Single changes in a minibinder designed against TusB

The target was TusB, a sulfurtransferase complex subunit from a Pseudomonadales bacterium. The site combined a helical surface with neighboring strands and loops, including the C-terminal segment. All structures and outcomes were computed rather than measured, so every effect on binding is a prediction.

Target sequence: MSTLHIINKQLPAQGLSACLRVMRPGDAILLIEDGVYLCATEPIAALPDTVHCHVLQEDLQARGLALPVAADNCQMVNYTGFVTLVCSHSRSLGWC

Starting binder, 87 residues: GRRLRLTDEDTGAEFDVDLDDLDFEPDSKGKPVELAKGKVRVAYPAISPDGNAAAVRFHEEFDDDEERPRMLVVRKDGKPYRATLLQ

Computed backbone of the complex, before any changes:
């Protein structure tokens, strides 16, 4: 069993820490909607290479954001990549 | 119920869903999650190549006539289909 953790809001530091504490091997993070603002934050930038973080390109574009080169730990996905992530995890958990 | 035919505009794939017949995952705090009982307006769904999952952005009307953007993730993982609603 693996979980896709979907974050659609700018969580406070405690909320993001709660997500990171419950992640198991094989889990991934997907940032969508206002959650895309987290991609440039220190907790996301400090993720170990074993934690996969993705950000929805369409939501970055809608906000006029670009993924900075220094955010190596976040990979952009489009809507097709979004549904591929859904299929590759047995469940999804929303963080608000 | 509120039945929708979702079409992936890039691939032409279709995904039929009854919004009133979904098994919603609780939110991260374990609270139950439900769709409002109003009308919905769908924008740009994506459907997996095998047709077994969809990601849907839509606007949901609430009892006070407000619309709110929502993201719905649905898996054909038995009946009712499993769903995650992001608020």
């Amino acid at each position: 069993m693996s979980t896709l953790h979907i974050i659609n809001k700018q969580l406070p530091a405690q909320g993001l820490s709660a997500c990171l504490r419950v992640m198991r091997p094989g889990d991934a993070i997907l940032l969508i909607e206002d959650g895309v603002y987290l991609c440039a934050t220190e907790p996301i930038a400090a993720l170990p290479d074993t934690v996969h973080c993705h950000v929805l390109q369409e939501d970055l574009q809608a906000r006029g954001l670009a993924l900075p080169v220094a955010a190596d730990n976040c990979q952009m996905v489009n809507y097709t990549g979004f549904v591929t992530l859904v299929c590759s995890h047995s469940r999804s958990l929303g963080w608000c | 119920g509120r039945r929708l035919r979702l079409t992936d505009e890039d691939t032409g794939a279709e995904f039929d869903v009854d919004l009133d017949d979904l098994d919603f995952e609780p939110d991260s705090k374990g609270k139950p999650v439900e769709l409002a009982k109003g009308k919905v307006r769908v924008a740009y769904p994506a459907i997996s190549p095998d047709g077994n999952a969809a990601a849907v952005r839509f606007h949901e009307e609430f009892d006070d006539d407000e619309e709110r953007p929502r993201m719905l993730v649905v898996r054909k993982d038995g009946k009712p289909y499993r769903a995650t609603l992001l608020q």

Initially, the binder's strands lay against target Tyr79, Phe82 and Val86, with hydrogen bonds extending along the target's C-terminal segment. Each variant was compared with its parent, the best design up to that point.

Through p.Asp20Ser, the binder lost a negative charge, and its predicted affinity fell. Asp20, in a binder loop, had made no steady contact with the target. The variant could not be placed with confidence, a result the contacts did not explain.

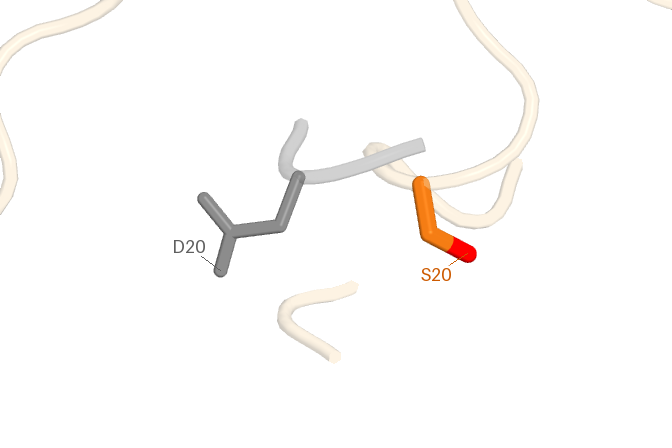
The p.Asp20Ser change on the parent's pose, with the old side chain gray and the new one orange; target residues, blue in these close-ups, are too distant to appear. Here and below, any dashes link polar atoms that lie close in one sampled model; the text goes by what most predictions agree on, which may be fewer bonds.

For p.Glu25Asp, the prediction was much worse binding. This binder loop residue had only grazed target Arg91 and Ser92, and shortening it left the binding mode uncertain. The charge was preserved, so reach or loop conformation may have mattered.

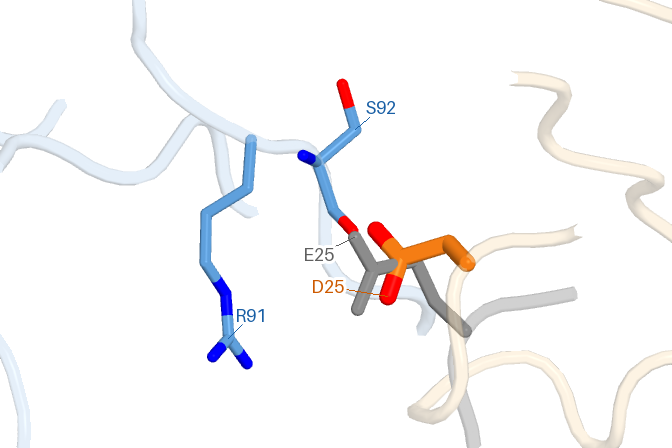
The p.Glu25Asp change beside target Arg91 and Ser92.

The p.Val73Glu variant was computed to be strongly detrimental to binding. Val73, on the binder's fifth strand, had packed against target Phe82 and Val86. No reliable complex emerged with glutamate, probably because burying a carboxylate against nonpolar side chains is costly.

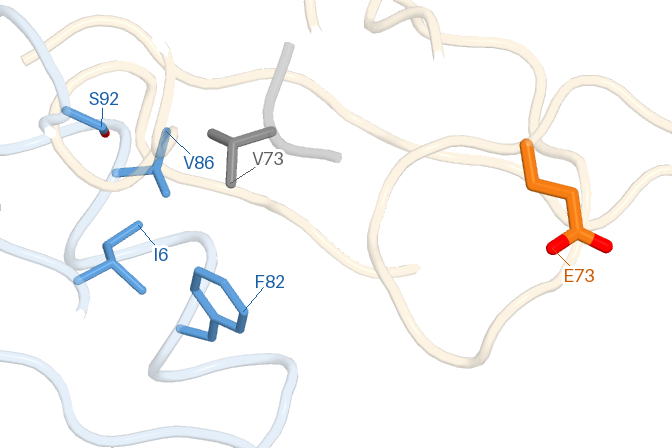
The p.Val73Glu change on the parent's pose, near target Ile6, Phe82, Val86 and Ser92.

With p.Asp27Val swapped in, the design was predicted to be a far weaker binder. Asp27 sat in a binder loop at the fringe of target Leu93, Gly94 and Cys96. The variant's position was poorly defined, and such marginal contacts offered little explanation.

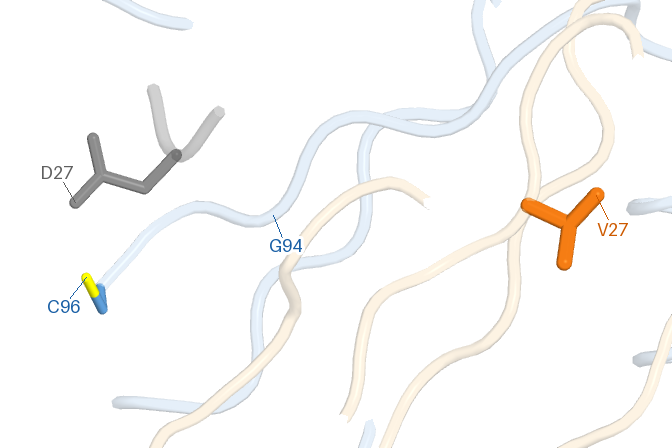
The p.Asp27Val change on the parent's pose, near target Gly94 and Cys96.

The p.Val73Trp variant was expected to bind less strongly. Tryptophan kept this binder position hydrophobic, yet no dependable pose was found. Its indole was probably too large for the space valine had occupied against target Phe82 and Val86.

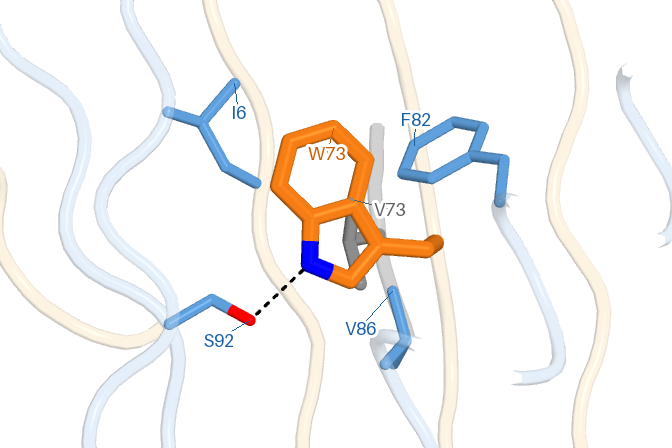
The p.Val73Trp change beside target Ile6, Phe82, Val86 and Ser92.

In modeled binding, the p.Arg75Met variant was severely impaired. Arg75, on the binder's fifth strand, had hydrogen-bonded to target Ser92 and the backbone of Val86 and His89, while packing against Val86 and Arg91. Methionine cannot donate those bonds, which may be why the arrangement of the complex became uncertain.

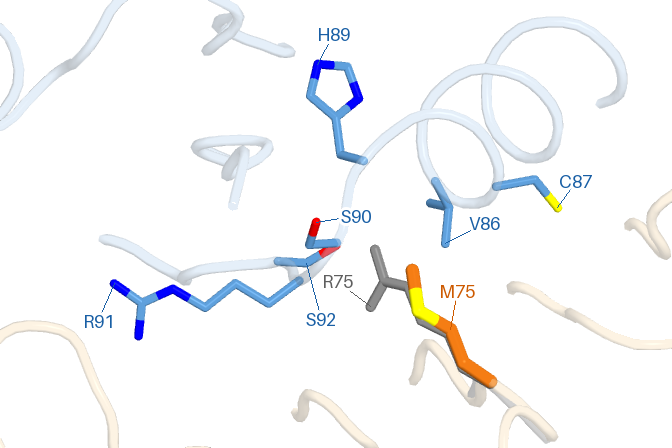
The p.Arg75Met change beside target Val86, His89, Arg91 and Ser92.

Through p.Ser48Phe, a binder loop gained an aromatic ring, and predicted affinity dropped sharply. The small serine had rested against target Val83. The variant had no trustworthy pose, suggesting too little room for a ring, even beside a hydrophobic neighbor.

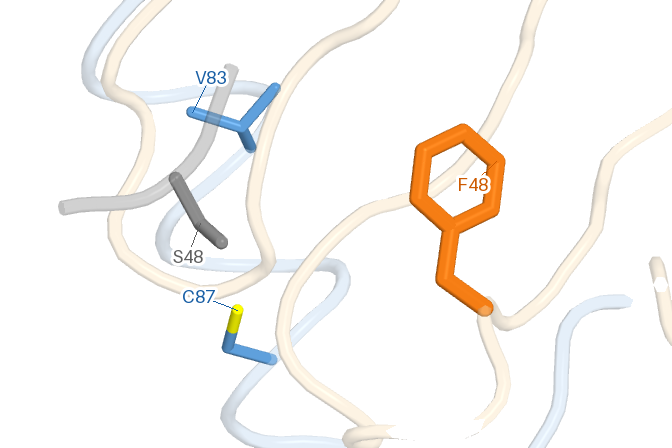
The p.Ser48Phe change on the parent's pose, near target Val83 and Cys87.

For p.Ser28Val, the forecast was worse binding. Binder Ser28 had packed against target Trp95 and formed a backbone-to-backbone hydrogen bond with Gly94. Valine could in principle keep that bond, but the variant was not confidently placed; its branching may have disturbed the loop's fit.

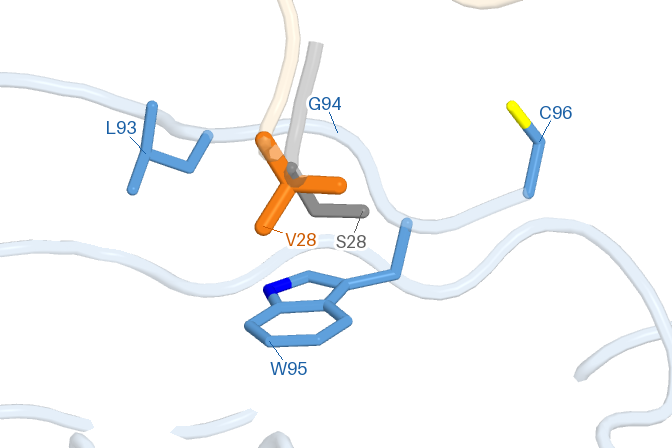
The p.Ser28Val change beside target Leu93, Gly94, Trp95 and Cys96.

The computed verdict on p.Val73Ala was strongly detrimental. The binder lost the two methyl groups with which it could reach target Phe82 and Val86, and no convincing complex formed. Together with the tryptophan result, this suggested a narrow size requirement.

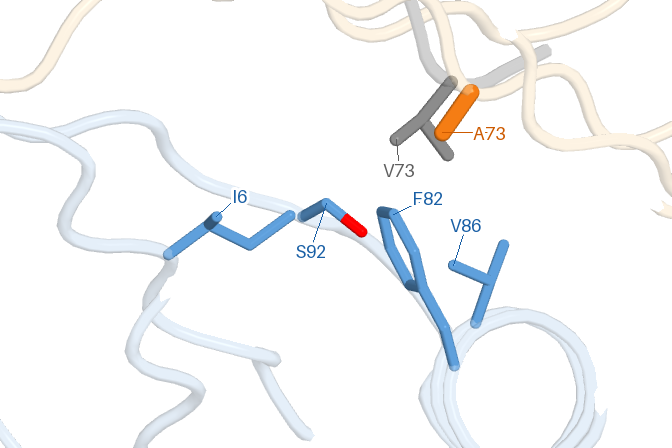
The p.Val73Ala change beside target Ile6, Phe82, Val86 and Ser92.

Swapping in p.Arg75Glu gave a weaker binder in the prediction, with an unresolved pose. Like methionine, glutamate cannot replace arginine's hydrogen bonds to the backbone of target Val86 and His89. Charge reversal cost less than methionine had, so the missing donors seemed a better common explanation than repulsion.

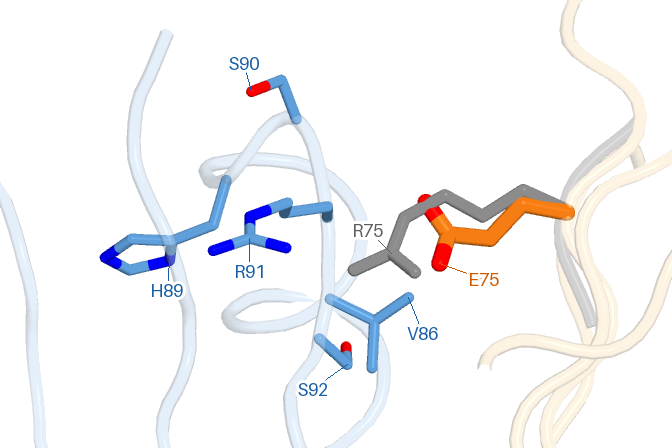
The p.Arg75Glu change on the parent's pose, near target Val86, His89, Arg91 and Ser92.

The p.Asp27Ser variant was predicted to bind less strongly, and its placement was unreliable. Serine was less damaging than valine in this binder loop, but neither matched aspartate. The carboxylate may have supported the loop's shape, although its faint contacts around target Gly94 and Cys96 could not establish that.

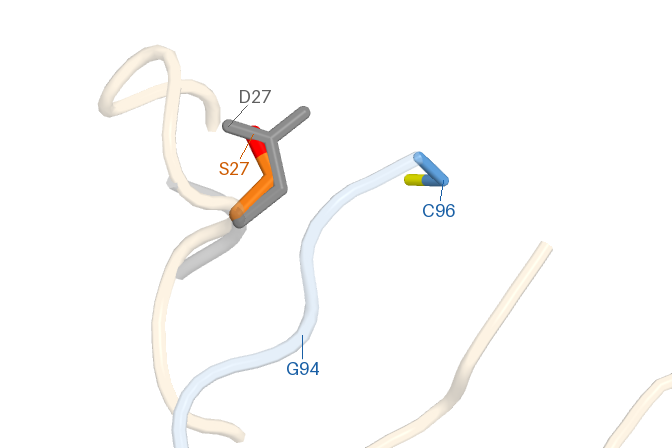
The p.Asp27Ser change beside target Gly94 and Cys96.

As for binding, the p.Val73Ile variant was predicted to be improved. Isoleucine retained valine's packing against target Phe82 and Val86, and binder Tyr44 gained contact with target Tyr79. One extra carbon probably filled a space that alanine left empty and tryptophan overfilled, without glutamate's charge. This variant became the parent.

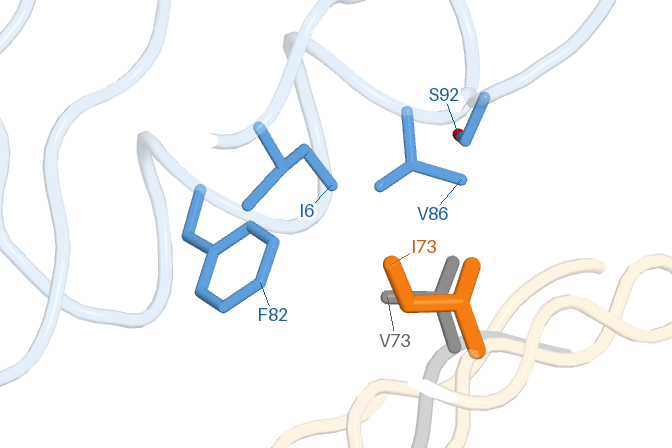
The p.Val73Ile change beside target Ile6, Phe82, Val86 and Ser92.

Through p.Asp50Met, the binder lost another loop carboxylate, and its computed affinity fell steeply. Asp50 had only brushed target Cys87, and the variant lacked a credible pose. The cause was not evident from that contact.

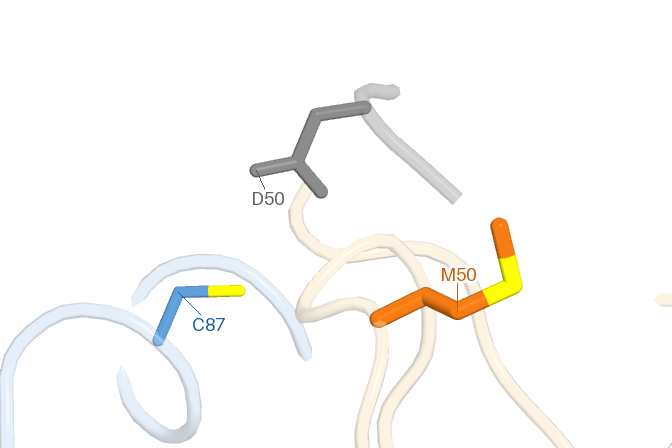
The p.Asp50Met change on the parent's pose, near target Cys87.

For p.Ala55Val, the prediction was much better binding. On the binder's fourth strand, alanine had reached only target Phe82, whereas valine packed against Tyr79, Phe82 and Val83. Binder Met71 also gained contact with Tyr79, while Tyr44 lost it. A compact branched side chain, well suited to a strand, apparently filled unused space against the helix. The change was carried forward alongside p.Val73Ile.

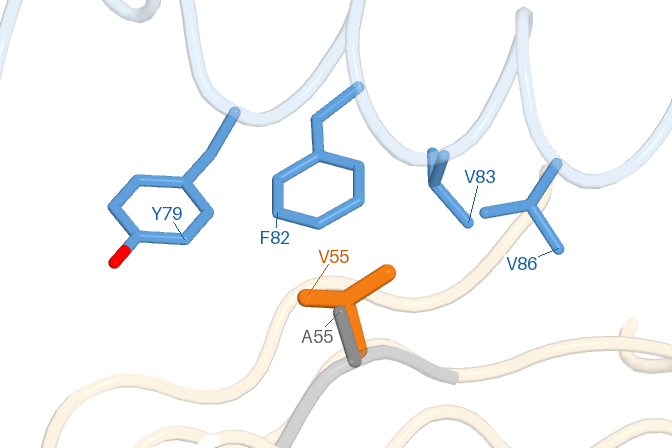
The p.Ala55Val change beside target Tyr79, Phe82, Val83 and Val86.

The p.Leu86Val variant was judged inconsequential for predicted binding. In the parent, this binder loop residue had packed against target Ile6. Valine kept that contact and added Asn8 and Gly94, and binder Tyr44 again met target Tyr79. The added contacts brought no apparent benefit, and leucine was retained.

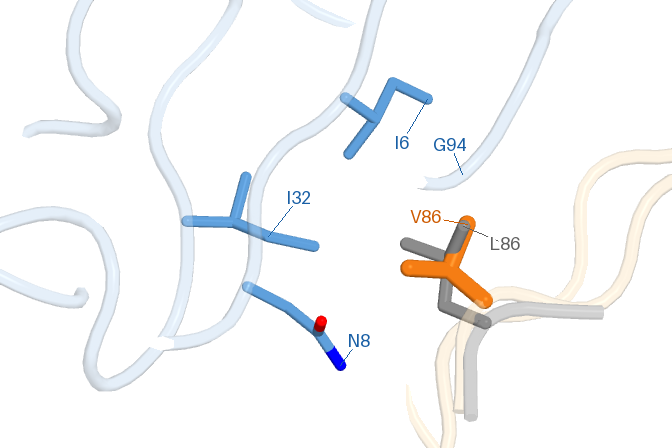
The p.Leu86Val change beside target Ile6, Asn8, Ile32 and Gly94.

With p.Val55Tyr swapped in, the design was modeled as a far weaker binder. Tyrosine still touched target Tyr79 and Phe82 but lost Val83. Binder Arg57 lost its hydrogen bond to Tyr79, and binder Met71 exchanged contact with Tyr79 for target Glu33. The ring probably overfilled the space that valine had fitted, disturbing its neighbors.

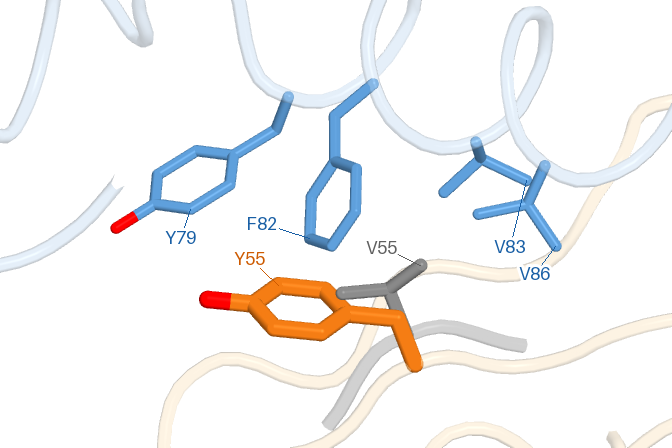
The p.Val55Tyr change beside target Tyr79, Phe82, Val83 and Val86.

The p.Ser48Lys variant was expected to bind much less strongly. In this parent, binder Ser48 made only glancing contact with target Val83 and Cys87, and lysine left the pose in doubt. Since aromatic and charged replacements both fared poorly, this loop position seemed to need a small residue.

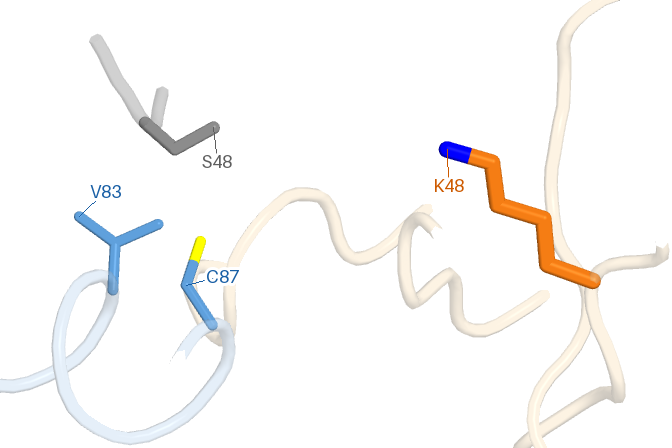
The p.Ser48Lys change on the parent's pose, near target Val83 and Cys87.

In modeled binding, the p.Met71His variant was improved. Methionine, on the binder's fifth strand, had packed against target Ile32, Tyr79 and Phe82. Histidine kept those contacts, added packing against Glu33, and hydrogen-bonded to Glu33 and Tyr79, with a further backbone hydrogen bond to Glu33. Elsewhere, binder Asp27 met target Cys96, Ser28 regained its backbone bond to Gly94, and Tyr44 touched Tyr79, although Arg57 lost its salt bridge to Glu33. A polar ring probably suited this boundary between hydrophobic and polar surface. The change was kept.

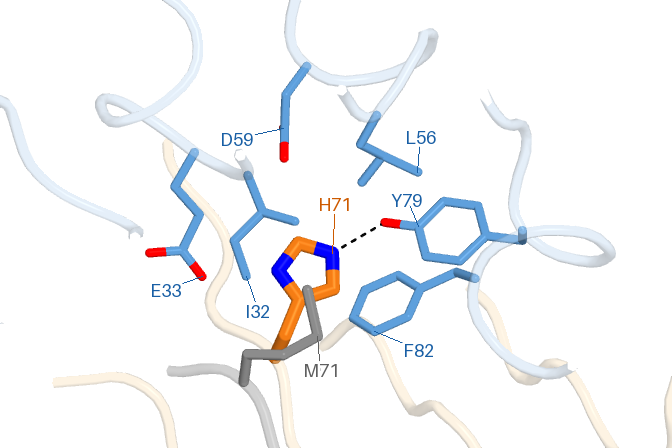
The p.Met71His change beside target Ile32, Glu33, Tyr79 and Phe82.

The best design overall was p.Ala55Val + p.Met71His + p.Val73Ile. It had a confidently modeled interface and was predicted to bind far better than the starting binder.

Final sequence: GRRLRLTDEDTGAEFDVDLDDLDFEPDSKGKPVELAKGKVRVAYPAISPDGNAAVVRFHEEFDDDEERPRHLIVRKDGKPYRATLLQ

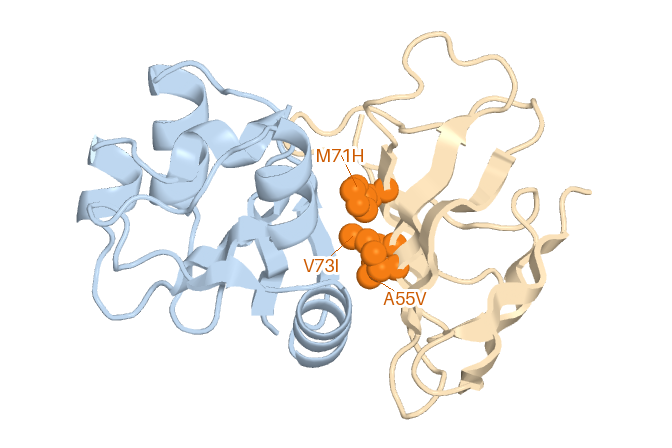
The whole final complex, with the target pale blue, the binder pale orange and the side chains that differ from the start as orange spheres.

The predictions favored closely fitted, branched hydrophobic side chains against the target's helix: binder Val55 on target Tyr79, Phe82 and Val83, and binder Ile73 on target Phe82 and Val86. Beside these, they favored histidine at binder position 71, which could both pack and hydrogen-bond with target Glu33 and Tyr79. Along the target's C-terminal segment, they favored keeping binder Arg75 for its hydrogen bonds to Val86, His89 and Ser92, and binder Ser28 against Gly94 and Trp95. Binder position 86 accepted leucine or valine against target Ile6.

The predictions disfavored large aromatics or alanine at binder positions 55 and 73, a negative charge at 73, and bulky residues at 48. They also favored leaving binder Asp20, Glu25, Asp27 and Asp50 in place, since every tested replacement weakened predicted binding even though these residues had made little or no contact with the target.